# Changing a nanobody against a bacterial CULT domain

Target, a bacterial CULT domain-containing protein: MHTKRGSFCAGAGGNGKNAFHCFFCGLAITSSDRFTTISHSNIHCFTNPSGLRCEIYTFSSCPGAIPYGQPTDEHSWFPEFRWSLALCRQCKNHLGWHYTSISKLSKPRGFWGLLSYHLRTR

Starting binder, a nanobody: DVQLVESGGGLVQPGGSLRLSCAASGRTLRIYAMGWFRQAPGKEREFVVAILPDGSTSDAVSLEGRFTISRDNAKNTVYLQINSLRPEDTAVYYCASGHLLYFPSGRVVFTVRYWGQGTLVTVSS

In silico complex, binder last:
């Protein structure tokens, strides 16, 4: 677990890591060194059919989150991936989605898409 | 453990308004979505409206905006304002706490963890 304060992080020199915490309970969920690029970006904005705008960050791993439910491709914003809900491991609030590849040959095999407004840096 | 206590139910005339209160324990409003459900005689309990800790709300589309949820964090209390009351609004109203799940389809599900005891609202002339 890294503490963000510029160059004060665990031996990282001049590079700090931003920790992302659950907006609701403060549990450490993931960090900026886990950003991953999906479709040329680590930030995506989608609008669901009811008009709700969702801004998500994509990560390779989220130790503080847990996938929930059976993966499905219904209405998936990433066509080659199925999604499960992603919940905070501690308070169980909805943080976003966990994506798993439909094809075992595709890369990456999985990633996390978390709602920016359900994360905080402090 | 979370405790939820509703109040404010009673007899009202059609066209009137009523405000229900739900006092919550501890840090409930900070962590959990809060919501209101209702159950008319002989019917299933149904979702009315919810509010998240960040202040965002979700409501049942069929209720035509007559039901408004609000909160007072200092009093650890959530409110339901019911306007333009109709006889079909007669029900026991339950405060609930839990989680809102947002699906890419646009569906929203309120997963209830804790229920209040309920307060009766009767709309009658």
């Amino acid at each position: 677990m890294h503490t963000k304060r510029g160059s004060f992080c665990a031996g990282a020199g001049g590079n700090g890591k931003n920790a992302f915490h659950c907006f609701f309970c403060g549990l450490a969920i993931t960090s900026s060194d886990r950003f991953t690029t999906i479709s040329h970006s680590n930030i995506h904005c989608f609008t669901n059919p009811s008009g709700l705008r969702c801004e998500i960050y994509t990560f390779s791993s989220c130790p503080g989150a847990i996938p929930y439910g059976q993966p499905t491709d219904e209405h998936s914003w990433f066509p080659e991936f199925r999604w499960s809900l992603a919940l905070c491991r501690q308070c169980k609030n909805h943080l976003g989605w966990h994506y798993t590849s439909i094809s075992k040959l595709s890369k990456p095999r999985g990633f996390w898409g978390l709602l920016s407004y359900h994360l905080r840096t402090r | 453990d979370v405790q939820l206590v509703e109040s404010g139910g009673g007899l009202v005339q059609p066209g009137g308004s009523l405000r229900l209160s739900c006092a919550a324990s501890g840090r409930t409003l900070r962590i959990y979505a809060m919501g209101w459900f209702r159950q008319a005689p002989g019917k299933e309990r149904e979702f009315v409206v919810a509010i998240l800790p960040d202040g965002s709300t979700s409501d049942a589309v069929s209720l035509e905006g007559r039901f408004t949820i609000s909160r007072d964090n200092a009093k650890n209390t959530v409110y339901l304002q019911i306007n333009s009351l109709r006889p079909e609004d007669t029900a026991v109203y339950y405060c609930a706490s839990g989680h809102l799940l947002y699906f890419p389809s646009g569906r929203v599900v309120f997963t209830v963890r804790y229920w209040g005891q309920g307060t009766l609202v009767t709309v009658s002339s």

The target's site combines strand residues, including Trp83, Leu85 and Trp97, with loops carrying Phe23 to Cys25, Pro49, His75, Trp77, Cys91 to His94 and His118. All three binder loops, CDR1 to CDR3, reach it. Numbering is sequential along each chain, without an antibody scheme.

Every structure and outcome here is computed, not measured, and may be mistaken. Each step alters the running best, initially the starting binder, and is compared with it.

## Step 1: tyrosine 102 to asparagine

What does a small amide do here in CDR3?

Prediction: A large loss. Tyrosine rests against target Leu52 and His94, while its backbone hydrogen-bonds to His94 and Trp97. Asparagine yields no reliable pose, perhaps because it cannot cover that surface.

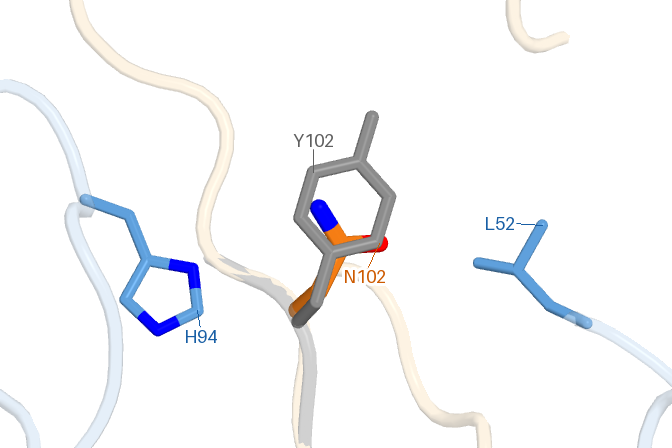
Tyrosine 102 to asparagine near target Leu52 and His94, with the old side chain gray, the new orange and target residues blue. Dashes in these pictures mark polar contacts in a single prediction; the text counts only contacts that most of the models share.

## Step 2: phenylalanine 103 to glutamate

How does an acid fare next door?

Prediction: Binding weakens. Glutamate keeps phenylalanine's contact with target Trp83, but a charge probably suits that aromatic face less well. Binder Leu52 also leaves target Phe24.

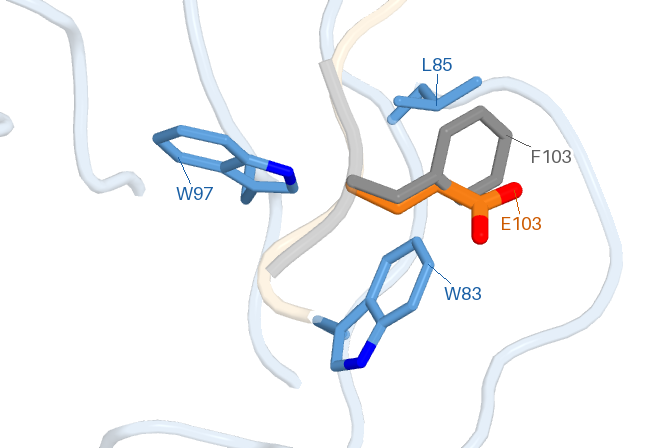
Phenylalanine 103 to glutamate near target Trp83, Leu85 and Trp97.

## Step 3: proline 104 to arginine

What follows from a long, positive side chain here?

Prediction: The variant is far inferior by the score. Proline nestles among target His75, Trp77, Trp83 and Trp97, whereas arginine gives no dependable complex. This aromatic pocket seems to prefer a compact ring.

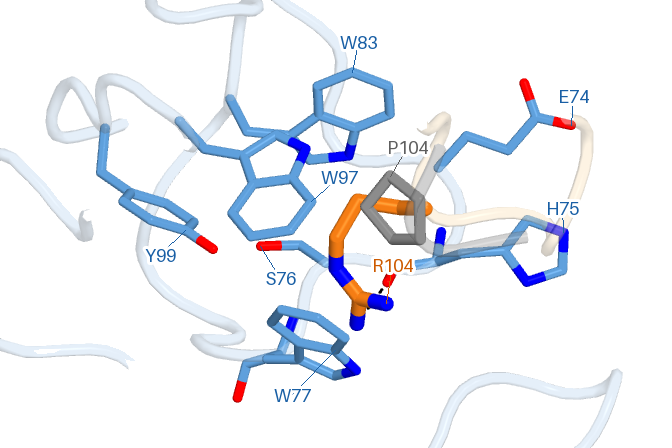
Proline 104 to arginine amid target His75, Trp77, Trp83 and Trp97.

## Step 4: serine 105 to isoleucine

How does a branched hydrocarbon compare with serine?

Prediction: Binding weakens sharply. Serine lies against target His75; with isoleucine, the binder cannot be placed confidently. The extra bulk may crowd the loop.

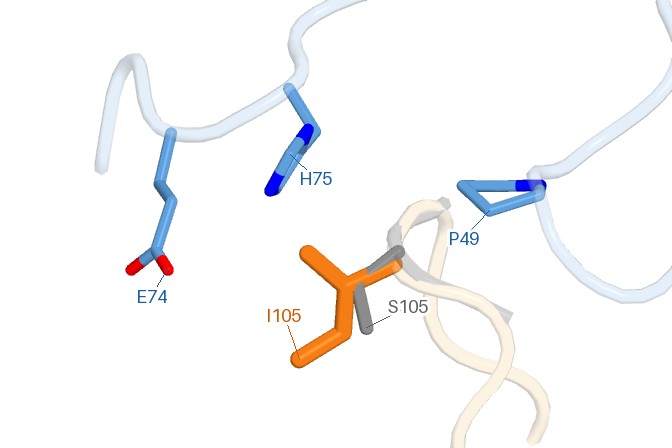
Serine 105 to isoleucine near target Pro49, Glu74 and His75.

## Step 5: glycine 106 to aspartate

What happens when this CDR3 position acquires a side chain?

Prediction: The loss is large. Glycine only grazes target Asn48, Pro49 and Ser50, yet aspartate leaves the pose uncertain. Tight space or a need for glycine's backbone freedom could explain this.

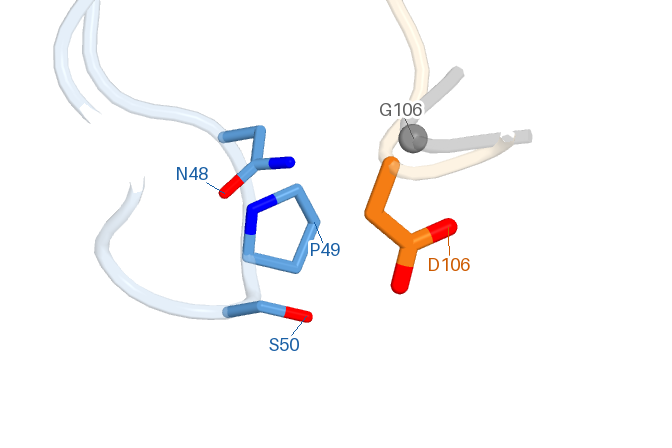
Glycine 106 to aspartate beside target Asn48, Pro49 and Ser50.

## Step 6: tyrosine 102 to leucine

How does an aliphatic side chain compare with the ring?

Prediction: Leucine is inferior by the score. It retains both backbone hydrogen bonds and the packing on target His94, but loses target Leu52. Hydrophobicity apparently replaces only part of what the ring provides.

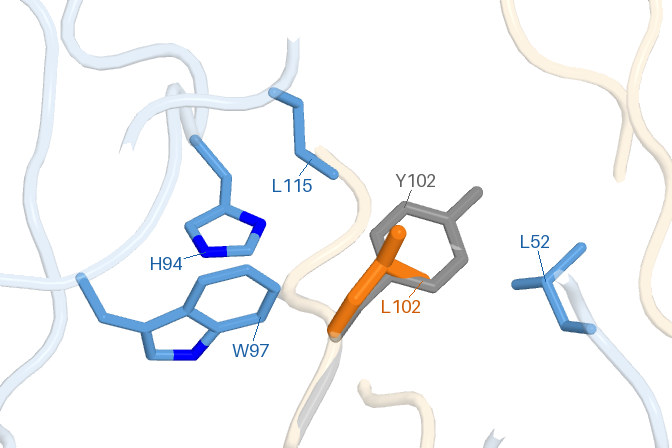
Tyrosine 102 to leucine near target Leu52, His94 and Trp97.

## Step 7: histidine 99 to leucine

What comes of a nonpolar residue earlier in CDR3?

Prediction: A gain, making this the running best. Histidine hydrogen-bonds to target Asn93 and the Cys91 backbone. Leucine gives up both bonds but still packs against Lys92 and Asn93, while binder Leu52 loses its packing on target Phe24. Perhaps leucine fits the hydrocarbon stretch of Lys92 at a lower cost in shedding water.

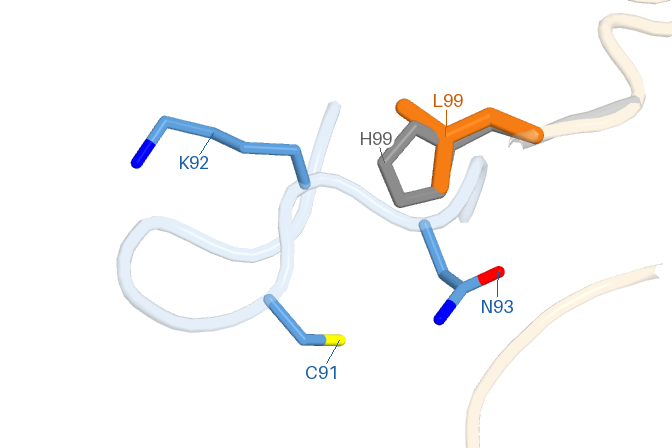
Histidine 99 to leucine beside target Cys91, Lys92 and Asn93.

## Step 8: phenylalanine 103 to leucine, glycine 106 to tyrosine

What if CDR3 loses one ring and gains another?

Prediction: Binding weakens greatly. No trustworthy pose replaces the contacts of Phe103 with target Trp83 and Gly106 with Asn48 to Ser50. Either change could be responsible.

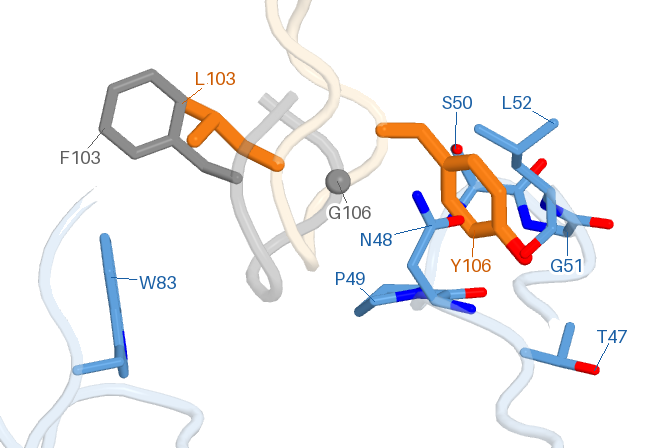
Phenylalanine 103 to leucine and glycine 106 to tyrosine, overlaid on the earlier pose, near target Trp83 and Asn48 to Ser50.

## Step 9: leucine 101 to tyrosine, proline 104 to isoleucine

How do two larger CDR3 residues fare?

Prediction: They are far inferior by the score. Leu101 normally meets target Leu85 and Pro104 fills the aromatic pocket, but this variant has no convincing placement. Losing proline's shape may matter, though the changes cannot be separated.

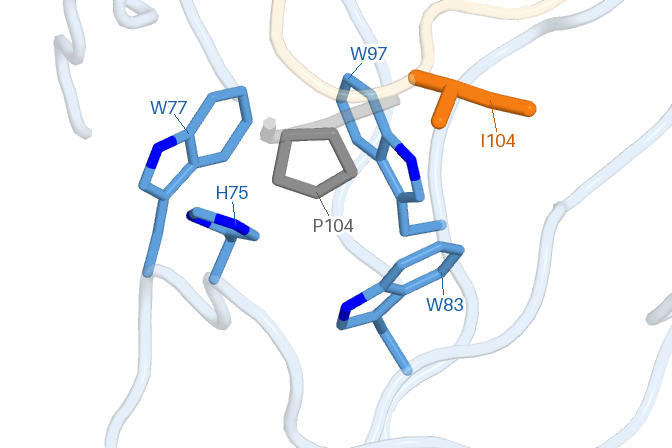
Proline 104 to isoleucine, overlaid on the earlier pose, among target His75, Trp77, Trp83 and Trp97.

## Step 10: leucine 52 to asparagine

What does a polar residue do here in CDR2?

Prediction: Binding strengthens, and the change joins Leu99 in the running best. Binder Leu52 now only brushes target His118; asparagine brushes both His118 and Phe24. Binder Asp54 gains a hydrogen bond to His118, so the benefit may be indirect.

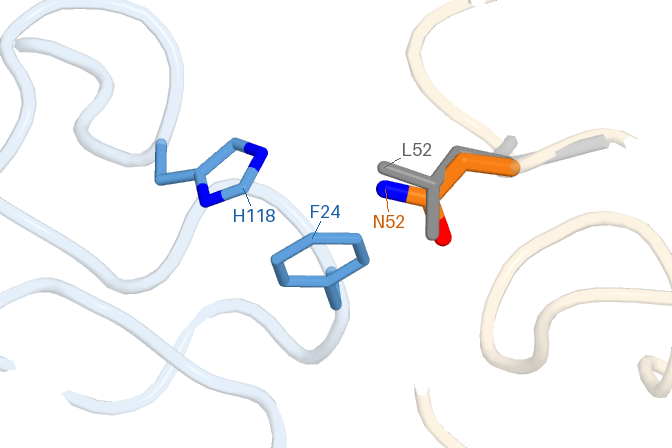
Leucine 52 to asparagine near target Phe24 and His118.

## Step 11: arginine 30 to lysine, tyrosine 102 to tryptophan

How do two conservative changes combine?

Prediction: They bring a loss. In CDR1, lysine drops arginine's hydrogen bond to the target Phe23 backbone and remains near the like-charged Arg120. Tryptophan keeps His94 and adds packing on target Leu52 and Tyr117, but forfeits the backbone bond to Trp97. Either missing bond might contribute.

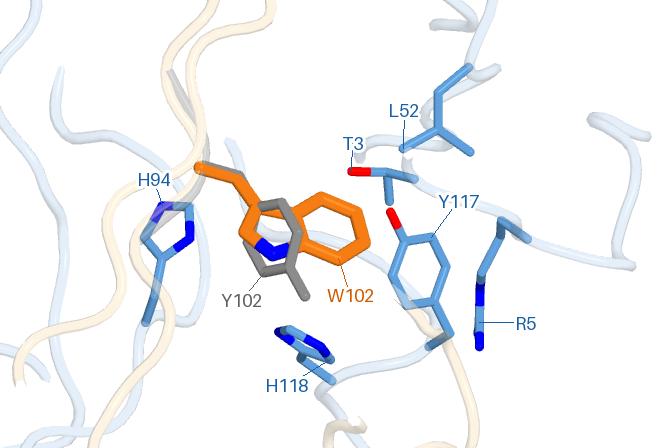
Tyrosine 102 to tryptophan near target Leu52, His94 and Tyr117.

## Step 12: leucine 99 to aspartate, glycine 106 to serine

What do two small polar residues do in CDR3?

Prediction: Binding is much weaker. Leu99 packs on target Lys92 and Asn93, and Gly106 skims Asn48 to Ser50. Aspartate could in principle pair with Lys92, but no credible pose emerges, and neither change is isolated.

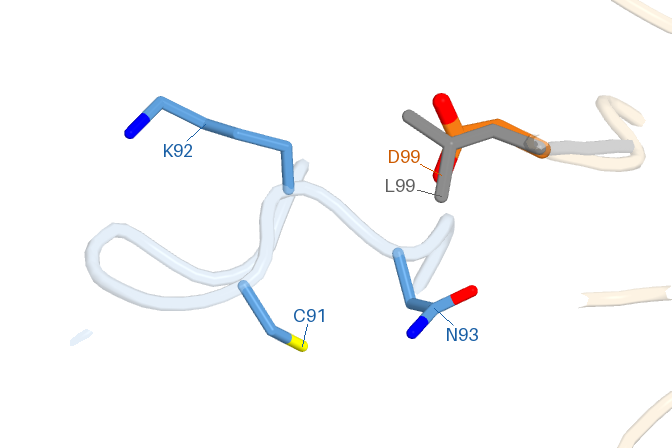
Leucine 99 to aspartate beside target Cys91, Lys92 and Asn93.

## Step 13: glycine 106 to threonine

How does an uncharged side chain fare here alone?

Prediction: It produces a large loss. Threonine turns glycine's light touch into packing on target Asn48 and Pro49, while binder Arg30 loses its bond to the target Phe23 backbone. The added contact may really be crowding.

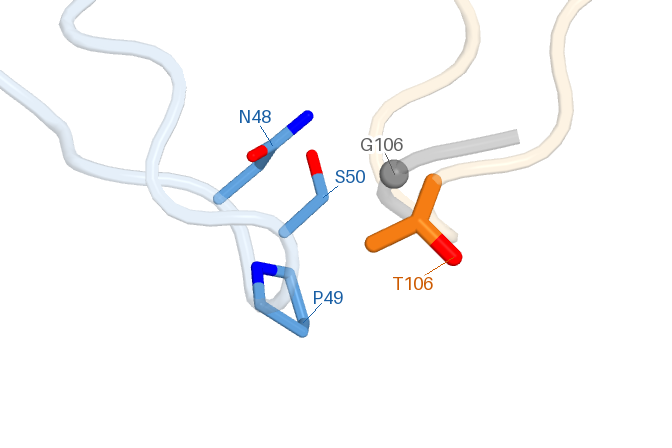
Glycine 106 to threonine beside target Asn48, Pro49 and Ser50.

## Step 14: tyrosine 102 to threonine, phenylalanine 103 to glutamine

What if both neighbouring rings become polar residues?

Prediction: The pair is far inferior by the score. The rings normally meet target His94 and Trp83, and without them the pose is unreliable. This echoes steps 1 and 2 without apportioning the loss.

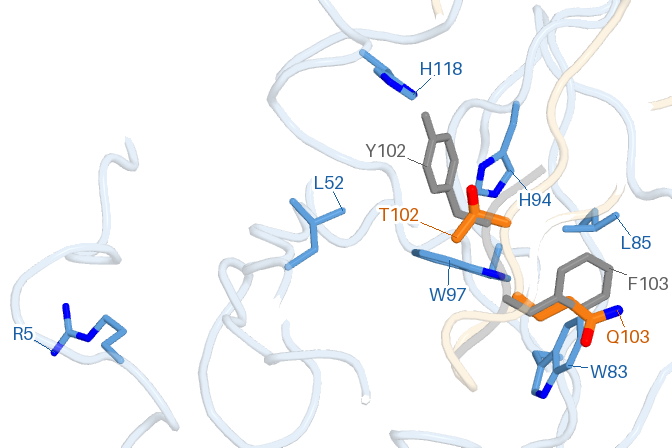
Tyrosine 102 to threonine and phenylalanine 103 to glutamine near target Trp83, His94 and Trp97.

## Step 15: proline 53 to glycine, tyrosine 102 to phenylalanine

What follows from removing a CDR2 ring and a CDR3 hydroxyl?

Prediction: The variant is superior by the score, and both changes enter the running best. Phenylalanine preserves tyrosine's packing on target His94 and backbone bonds to His94 and Trp97. Glycine trades proline's packing on target Phe24 for faint contact with Phe23 and Phe24.

Binder Ile31 now packs on target Phe24 and Cys25, while binder Arg30 loses both its Phe23 bond and its closeness to Arg120. CDR1 may settle more comfortably, but neither change can be credited alone.

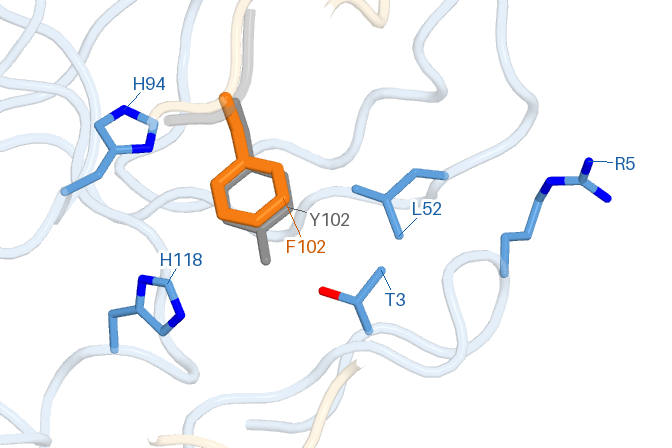
Tyrosine 102 to phenylalanine near target Leu52, His94 and His118.

## Step 16: tyrosine 32 to lysine

How does a positive charge fare here in CDR1?

Prediction: A loss. Both residues make only glancing contact with target Cys91, which explains little. Binder Ile31 loses target Cys25, so tyrosine may help position its neighbour.

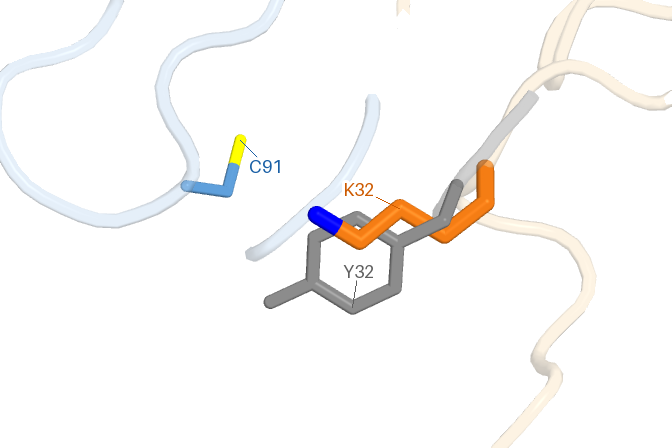
Tyrosine 32 to lysine near target Cys91.

## Step 17: leucine 99 to lysine, glycine 106 to alanine

What do a positive charge and a methyl group do together?

Prediction: Binding weakens markedly. Lysine retains leucine's packing on target Lys92 and Asn93, alanine presses on Asn48 and Pro49 where glycine only skims, and binder Ile31 loses target Cys25. Repulsion from Lys92 and crowding at 106 are both plausible.

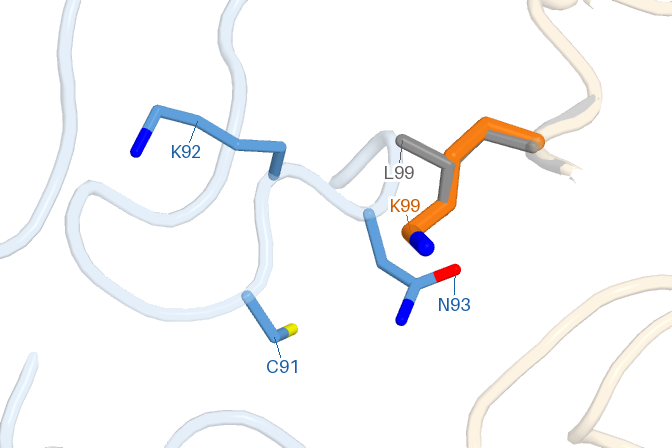
Leucine 99 to lysine beside target Cys91, Lys92 and Asn93.

## The final design

The overall best comes from step 15 and carries leucine 52 to asparagine, proline 53 to glycine, histidine 99 to leucine and tyrosine 102 to phenylalanine. It is far superior to the start by the score, with a confidently modelled interface.

Final sequence: DVQLVESGGGLVQPGGSLRLSCAASGRTLRIYAMGWFRQAPGKEREFVVAINGDGSTSDAVSLEGRFTISRDNAKNTVYLQINSLRPEDTAVYYCASGLLLFFPSGRVVFTVRYWGQGTLVTVSS

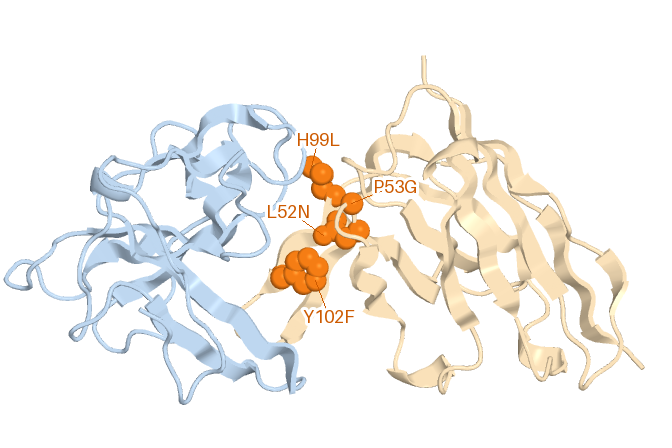
The final complex, with the target pale blue, the binder pale orange and side chains differing from the start as orange spheres.

## What this target wants

The predictions favor a largely nonpolar CDR3: leucine 99 against target Lys92 and Asn93, leucine 101 on Leu85, phenylalanine 103 on Trp83, and proline 104 in the pocket of His75, Trp77, Trp83 and Trp97. Position 102 suits phenylalanine or tyrosine, with its backbone bonded to target His94 and Trp97. Small serine 105 and glycine 106 complete this stretch.

In the other loops, they favor isoleucine 31 against target Phe24, Cys25 and Cys91, its backbone bonded to Asn93, with tyrosine 32 beside it. Aspartate 54 packs on target Phe23 and Phe24 and bonds to His118, alongside asparagine 52 and glycine 53.

They disfavor small polar residues at 102, charges at 103 or 104, and bulk at 105. Every variant replacing glycine 106 shows a large predicted loss, so even a residue that scarcely meets the target can be worth keeping.